# Side-chain swaps in a nanobody against a peptidyl-prolyl isomerase

The target is a peptidyl-prolyl cis-trans isomerase from Saprospirales.

Target sequence: MVVVDVKSEADFQAEQSQKQAEAEAEAETIRARAPQVLAAAKDMVAKYAAGELAGQVQRTGTGLGYIIEQEGSGPMPEAGRAVSVQYAGLLTDGTVFDNSFERGSPIQFPLGVGRVIPGWDEGIALLKEGGSGYLFIPHQLGYGEAGSPPVIPGNAELVFFVELIKAN

Starting nanobody, numbered sequentially rather than by an antibody scheme: QVQLVESGGGLVQAGGSLRLSCVVSGSTLDKYVIGWYRQAPGKQRELVAAIDRGDSTYYVDSVKGRFTISKDNAKKTVYLQMNSLKPEDTADYFCNLRRPLYRNTDVWGQGTQVTVSS

Predicted structure:
Amino acid sequence: MVVVDVKSEADFQAEQSQKQAEAEAEAETIRARAPQVLAAAKDMVAKYAAGELAGQVQRTGTGLGYIIEQEGSGPMPEAGRAVSVQYAGLLTDGTVFDNSFERGSPIQFPLGVGRVIPGWDEGIALLKEGGSGYLFIPHQLGYGEAGSPPVIPGNAELVFFVELIKAN
Amino acid sequence: QVQLVESGGGLVQAGGSLRLSCVVSGSTLDKYVIGWYRQAPGKQRELVAAIDRGDSTYYVDSVKGRFTISKDNAKKTVYLQMNSLKPEDTADYFCNLRRPLYRNTDVWGQGTQVTVSS
């Protein structure tokens, strides 16, 4: 016996409308966080630039700095697997050059395979799903001497607030 | 596959205007920092204008007040309005897309020639 589940046009259209409404609501929820997230990130950058975080920032062998704010309770991400990340990226003078919160959606990419800047491949791997923290990325692990015109100058150290929304 | 096609170049007298267009296929614009670059004969390619994902704009000093970058997300098109053109603006003009955070994402068009006669 073969059962074919054929949706009516009305059922299909109702499902599409519901999916759109849910996506828009999620995006609005994310965007609603932007003012608070950006304000906190600017405060963190100011403290970092003032040298007030020297004992709190952990450093890896590559020179990547990090602070874990939320440990998270989900899995550690596996190399080569997709992750979903919310972020705010700032220069050390507090300039916000990019963020996912105002766009209303996280960025998704395969972790650990050179798809993104090296500081992200290393830094995101330090979080569990549901975790968050700050990455302090020397320019060698970011955009290097060339920068990323027009917003990121050459030799720029980058600071990212990151949340690992989904791992694996 | 993301592709760029520039158009709108040509020959124009000094003081004139041109509007360059860059039509993007294979993606939406919202992922990119978008730039216009130019390369005069025997020179290195240089950034002329850019617009980031937050719609902040940048211009090299030699074109400020004369050139305007803009975009139309619905048409997947990026524009460079060039006013008060000077002979030193003569160059091949290229549109560029780059995704922040990602490596090796530059997409270039083939370019459109602008010649400004004195």
């Amino acid at each position: 016996m073969v059962v074919v589940d054929v949706k009516s046009e009305a059922d299909f259209q109702a499902e599409q409308s519901q999916k759109q409404a849910e996506a828009e609501a999620e995006a609005e929820t994310i965007r609603a966080r932007a003012p608070q997230v950006l304000a906190a990130a600017k405060d963190m950058v100011a403290k970092y630039a003032a040298g007030e975080l020297a004992g709190q920032v952990q450093r890896t062998g590559t020179g990547l700095g990090y602070i874990i704010e939320q440990e998270g309770s989900g899995p550690m991400p596996e190399a080569g697997r997709a992750v979903s990340v919310q972020y705010a990226g700032l220069l050390t003078d507090g300039t916000v050059f990019d963020n996912s919160f105002e766009r209303g959606s996280p960025i998704q990419f395969p972790l650990g395979v050179g798809r993104v800047i090296p500081g992200w491949d290393e830094g995101i791997a330090l979080l569990k799903e549901g975790g968050s923290g700050y990455l302090f990325i020397p320019h060698q692990l970011g955009y290097g001497e060339a920068g990323s015109p027009p917003v990121i100058p050459g030799n720029a150290e980058l600071v990212f607030f990151v949340e690992l929304i989904k791992a694996n | 596959q993301v592709q760029l096609v520039e158009s709108g170049g040509g020959l124009v007298q000094a003081g004139g205007s041109l509007r360059l267009s860059c039509v993007v296929s294979g993606s939406t614009l919202d992922k990119y920092v978008i730039g216009w670059y130019r390369q005069a004969p025997g020179k290195q390619r240089e950034l002329v204008a850019a617009i980031d994902r937050g719609d902040s704009t940048y211009y090299v000093d030699s074109v400020k007040g004369r050139f305007t970058i803009s975009k139309d997300n619905a048409k997947k098109t990026v524009y460079l309005q060039m006013n008060s053109l000077k002979p030193e603006d003569t160059a091949d003009y290229f549109c560029n897309l780059r995704r922040p955070l990602y490596r090796n994402t530059d997409v270039w068009g083939q370019g459109t020639q602008v010649t400004v006669s004195s």

The structures here are computed, not measured, so every effect on binding is a prediction.

## L101M and R103F

Problem: Compared with the starting nanobody, does the L101M and R103F mutant bind better?

Solution: No, predicted binding declines. In the binder's CDR3, L101 nestles among target Y87, I117, W120 and F160, and its backbone hydrogen-bonds to I117 and Y143. Binder R103 lies against target V116 and I117, pairing backbones with R115. The mutant cannot be placed reliably, so neither swap can be singled out. The starting nanobody remains the working design.

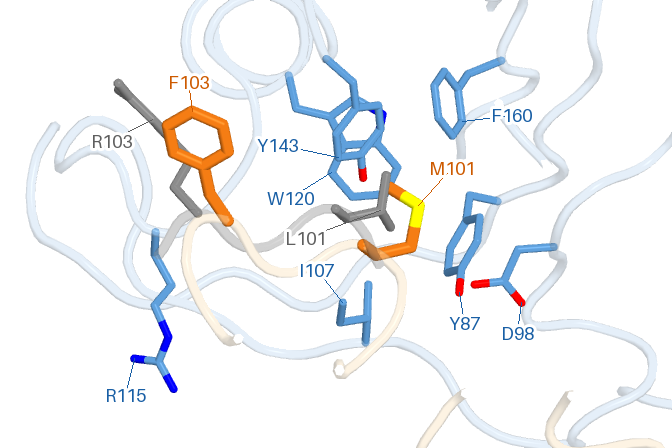
L101M and R103F near target Y87, R115, W120 and F160, with old side chains gray, new ones orange and target residues blue. Throughout, dashed lines are the polar contacts of just the one model drawn; only those that persist from model to model count as bonds in the text.

## S56T and Y102F

Problem: If you try S56T with Y102F, what would you anticipate?

Solution: A predicted improvement. Neither serine nor threonine at CDR2 position 56 touches the target consistently. In CDR3, F102 keeps tyrosine's contacts with target I107, F109, R115 and V116 but loses a hydrogen bond to the Q108 backbone. These contacts don't explain the gain. Both swaps enter the working design.

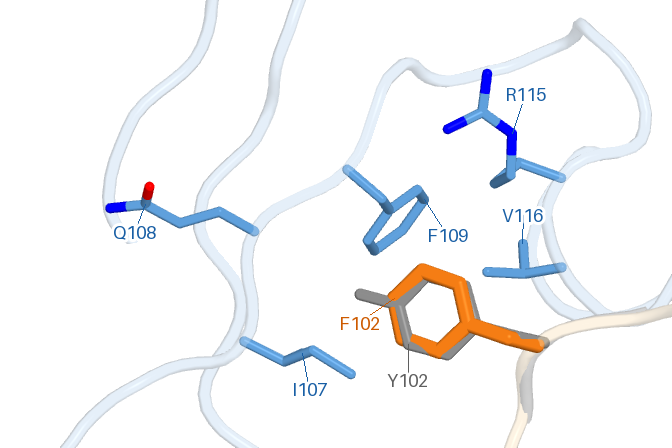
Y102F beside target I107, Q108, F109, R115 and V116.

## F102Y

Problem: Is binding gained or reduced with F102Y?

Solution: Neither; the prediction is about the same. Restoring the hydroxyl restores the bond to target Q108, and the ring keeps its neighbors. That bond seems to add little, perhaps because it only replaces bonds to water. This hints that S56T matters in the previous gain. F102 stays.

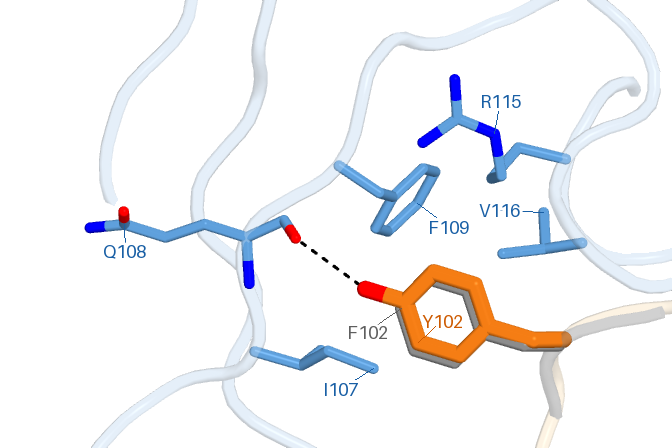
F102Y with target I107, Q108, F109, R115 and V116.

## F102I

Problem: Does F102I improve on the working design?

Solution: No, predicted binding falls sharply. F102 rests on target I107, F109, R115 and V116, while the isoleucine mutant has no dependable pose. Since both phenylalanine and tyrosine serve, this patch probably needs a broad, flat ring, which a short, branched side chain cannot imitate. F102 is kept.

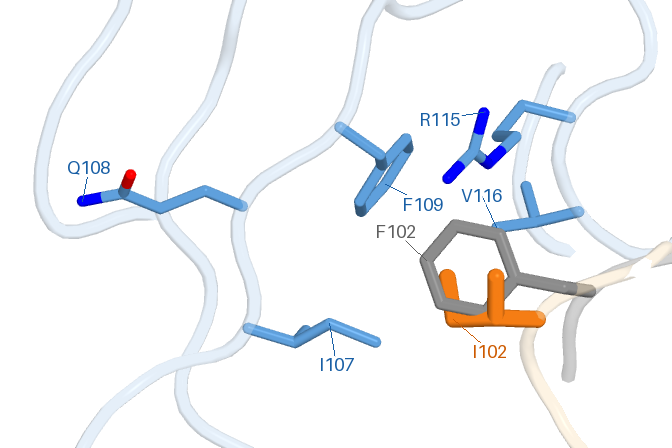
F102I shown against target I107, F109, R115 and V116.

## T105S

Problem: What would you expect from T105S?

Solution: An improvement in modeled binding. Neither residue at this CDR3 position makes a lasting target contact, so the interface offers no explanation. Losing a methyl group might help the loop settle, but that is conjecture. S105 joins the working design.

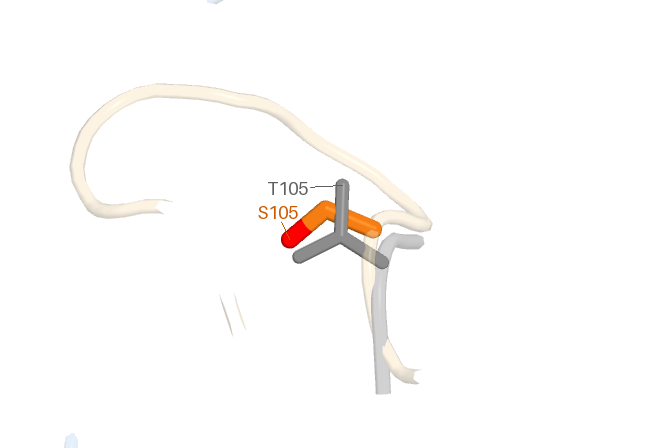
T105S, with no target residue close enough to be drawn.

## L101R

Problem: Does L101R gain binding or lose it?

Solution: It loses a great deal, by prediction. Arginine still touches target Y87, W120 and F160, reaches F97 and forms a salt bridge with D98. However, it gives up leucine's packing and backbone bond with target I117. Burying a charge in this largely aromatic pocket probably costs more than the salt bridge repays. L101 stays.

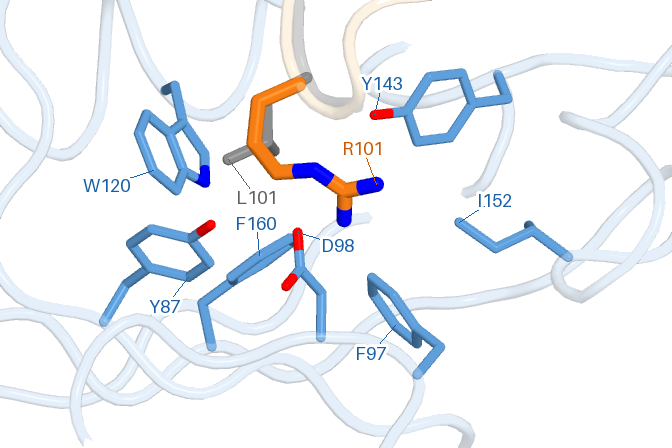
L101R among target Y87, F97, D98, W120 and F160.

## P100L

Problem: Does the P100L mutant bind better than the working design?

Solution: Yes, predicted binding improves greatly. The CDR3 proline only grazes target D98 and Y143. Leucine instead settles against target V151, and binder V33 in CDR1 now meets that valine too. The gain plausibly comes from covering a hydrophobic side chain, and removing proline may also relax the backbone beside L101. L100 is carried forward.

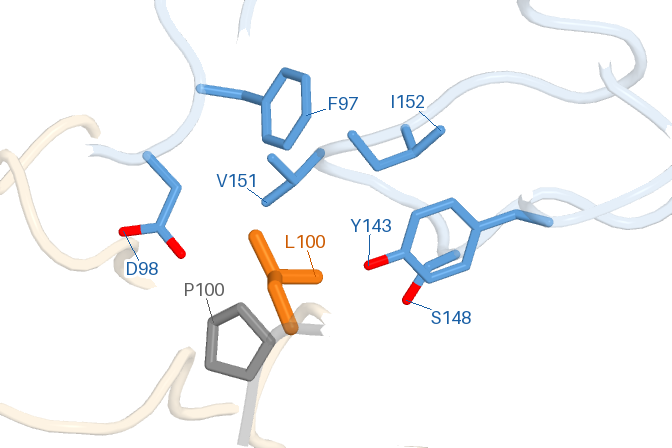
P100L near target D98, Y143, V151 and I152.

## V33W

Problem: What outcome would you anticipate for V33W?

Solution: A steep predicted decline. Binder V33 touches target V151. Tryptophan touches both P150 and V151, but binder Y58 loses its own contact with V151. The bulky ring seems to crowd a corner that is already well fitted. The working design keeps V33.

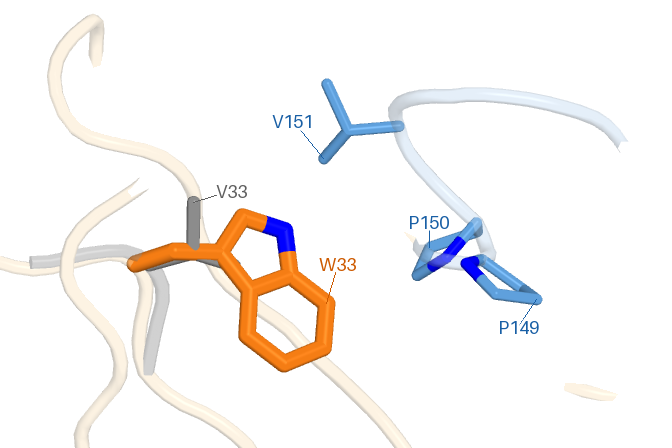
V33W beside target P149, P150 and V151.

## R53S

Problem: Is binding gained or reduced with R53S?

Solution: Neither; computed binding is essentially unchanged. In CDR2, R53 hydrogen-bonds to target Y87 and forms a salt bridge with target D98, but also sits near the target's positively charged R103. Serine makes just a hydrogen bond to D98. Meanwhile, binder K31 meets target R103, and binder R98 bonds to the target's S148 backbone. Lost attraction, relieved repulsion and new contacts may cancel out. R53 remains.

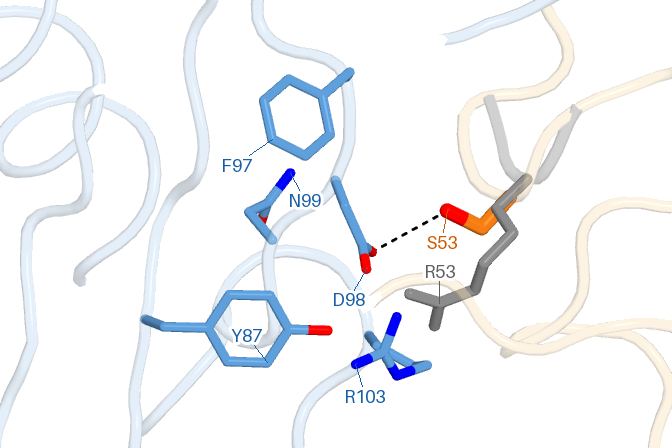
R53S with target Y87, D98 and R103.

## R103K

Problem: Does R103K in the binder improve on the working design?

Solution: No, predicted binding is on a par. Lysine preserves the backbone bond to target R115 and the contact with V116, losing the one with I117. Arginine's particular tip appears dispensable when another long, positive side chain replaces it. The binder keeps R103.

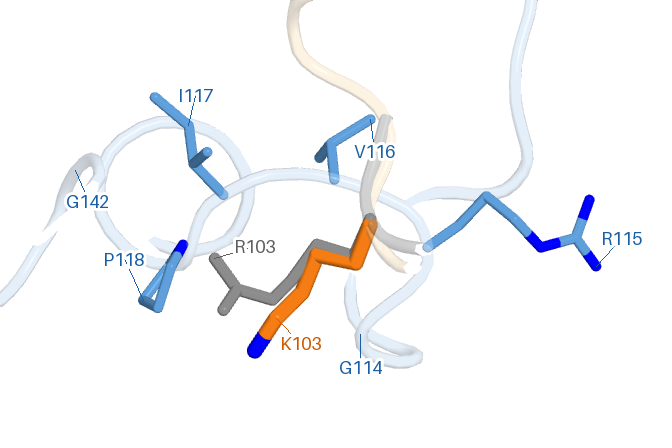
R103K alongside target R115, V116 and I117.

## D52T

Problem: If you try D52T, what happens to binding?

Solution: It is predicted to decline. Aspartate and threonine at this CDR2 position both merely brush target V151, so the contacts don't account for the loss. Aspartate may help hold the binder's own loop in shape. D52 stays.

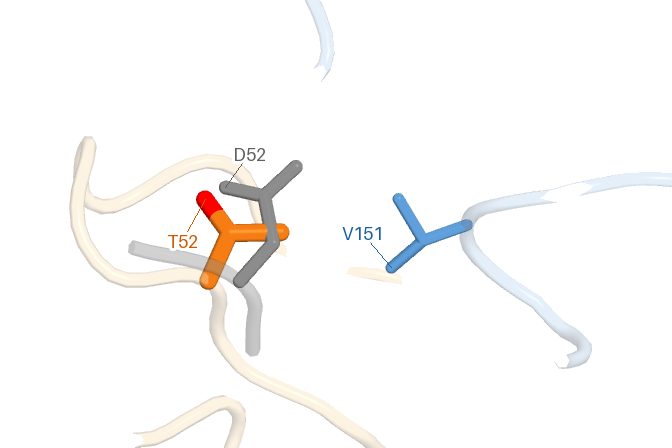
D52T near target V151.

## L100F and R103Y

Problem: Is binding gained or reduced when the binder takes both L100F and R103Y?

Solution: Greatly reduced, in the model. F100 extends beyond target V151 to F97, D98 and I152. Y103 keeps arginine's backbone bond and packing, and adds target P118. Touching more residues need not mean fitting better, though this mutant cannot show which ring is responsible. Neither swap is kept.

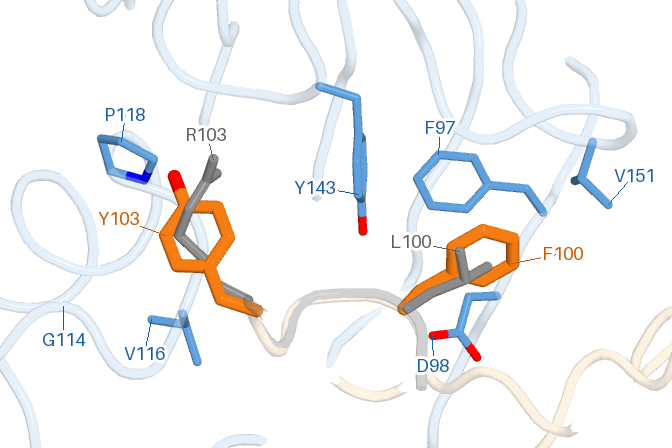
L100F and R103Y with target F97, D98, V116, P118 and V151.

## Y58L

Problem: Does Y58L bind better than the working design?

Solution: No, predicted binding drops heavily. In CDR2, Y58 spans target P150 and V151, whereas leucine reaches only P150. Binder R53 also loses its bond to target Y87. Aromatic rings stack well on proline, and leucine probably cannot supply the same broad face. Y58 is retained.

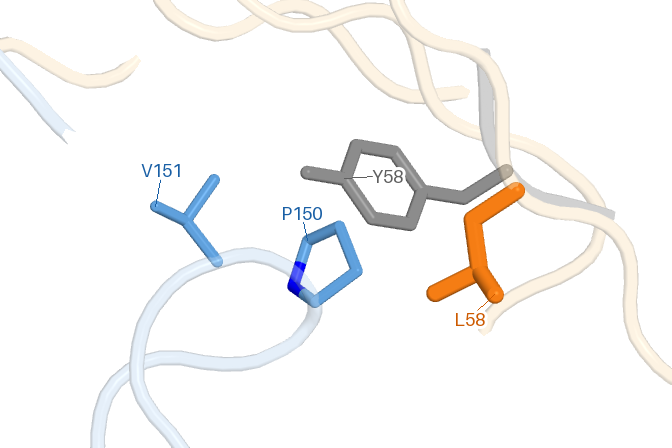
Y58L against target P150 and V151.

## Y58R

Problem: What would you anticipate from Y58R?

Solution: A predicted decline, though milder than with leucine. Arginine likewise keeps target P150 and loses V151. Its flat tip may partly mimic a ring, but a charged, flexible side chain seems a poorer cover for this nonpolar loop. Y58 stays.

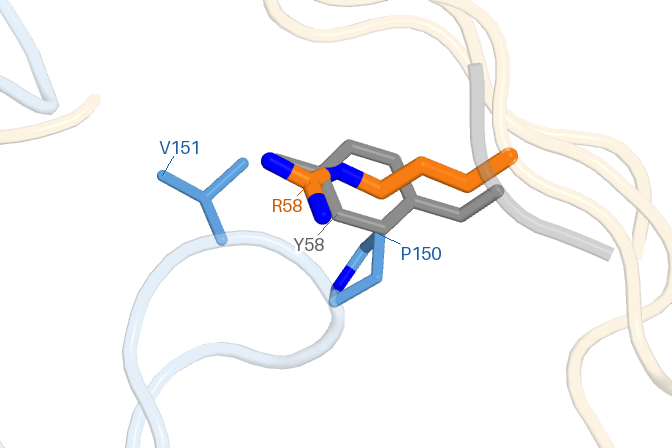
Y58R beside target P150 and V151.

## L100F

Problem: Is binding gained or reduced with L100F alone?

Solution: Reduced, according to the model. The ring again adds target F97, D98 and I152 to leucine's contact with V151, while binder R53 loses its bond to target Y87. Phenylalanine may be too bulky here. The loss is smaller than with the double swap, suggesting that R103Y carries its own cost in that pairing. L100 remains.

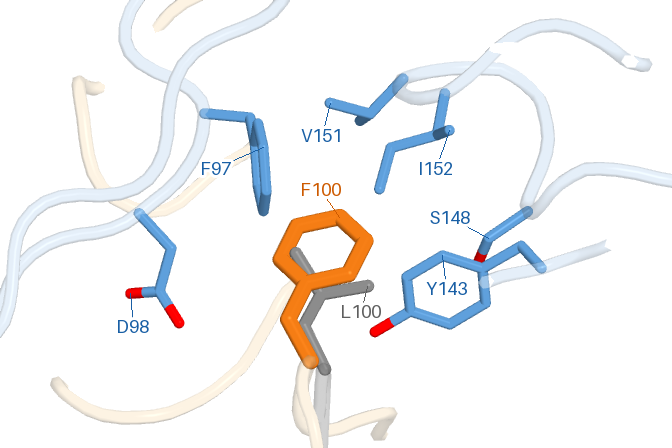
L100F among target F97, D98, V151 and I152.

## L101R with L100 in place

Problem: With leucine now at binder position 100, does L101R improve binding?

Solution: No, predicted binding is again far weaker. This time arginine keeps both of leucine's backbone bonds, hydrogen-bonds to target Y87 and forms the salt bridge with D98. It touches target I107 and W120, but stops packing against I117 and F160 and approaches the target's positive R103. Both poses lose heavily, which points to a mismatch between charge and pocket. L101 is kept.

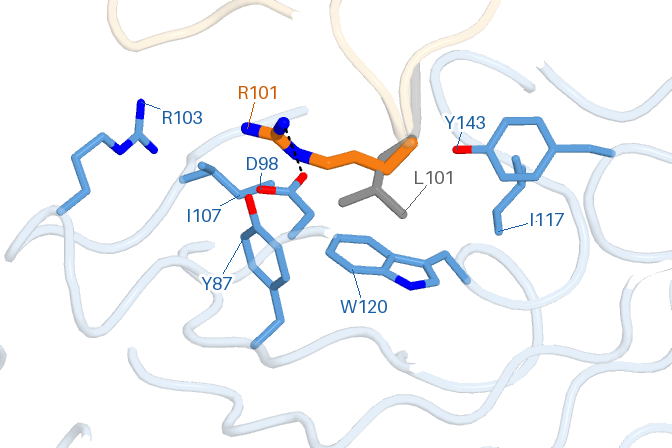
L101R with target Y87, D98, R103, I117 and W120.

## V33F

Problem: If you try V33F, what would you expect?

Solution: A decline in predicted binding, less severe than with tryptophan. Phenylalanine also adds target P150 to valine's contact with V151, though here binder Y58 keeps its contacts. The penalty grows with side-chain size, consistent with limited room. V33 stays.

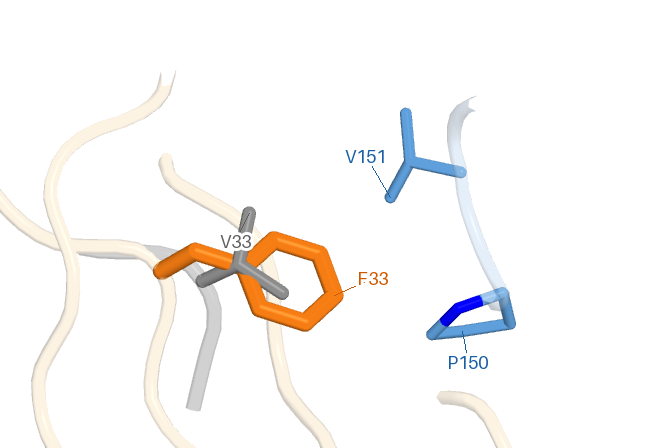
V33F next to target P150 and V151.

## What this target wants from a binder

The best design overall carries S56T, P100L, Y102F and T105S. It has a confidently modeled interface and is predicted to bind far better than the starting nanobody.

Final sequence: QVQLVESGGGLVQAGGSLRLSCVVSGSTLDKYVIGWYRQAPGKQRELVAAIDRGDTTYYVDSVKGRFTISKDNAKKTVYLQMNSLKPEDTADYFCNLRRLLFRNSDVWGQGTQVTVSS

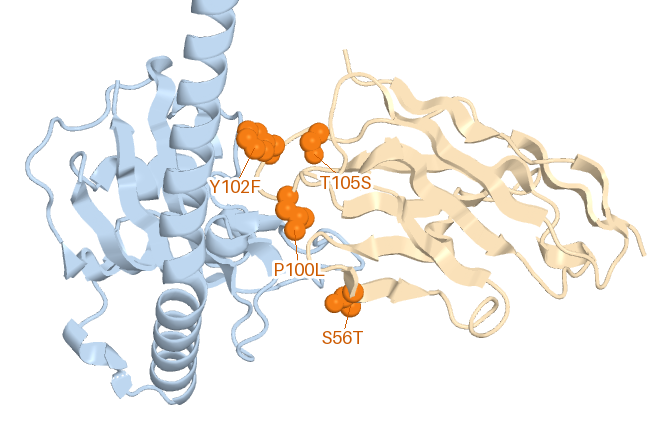
The final complex, with the target pale blue, the binder pale orange and side chains that differ from the start as orange spheres.

The predictions favor a well-fitted hydrophobic stretch in CDR3. Binder position 101 suits leucine, which fills the pocket of target Y87, I117, W120 and F160. Position 102 needs an aromatic ring over target I107, F109, R115 and V116, with the hydroxyl optional. Position 103 pairs backbones with target R115 and accepts arginine or lysine.

The target's P150 and V151 form a second foothold. Here the models prefer leucine at binder position 100, a small valine at 33 and tyrosine at 58. Binder L47 and A50 also rest on P150, and binder R98 hydrogen-bonds to target S148 and the P149 backbone. Binder D52, T56 and S105 are worth keeping, although contacts don't explain why, while the R53 salt bridge appears replaceable.

The predictions argue against burying a charge at binder position 101, removing the rings at 58 or 102, and adding rings at 33 or 100, even when the swap brings new contacts.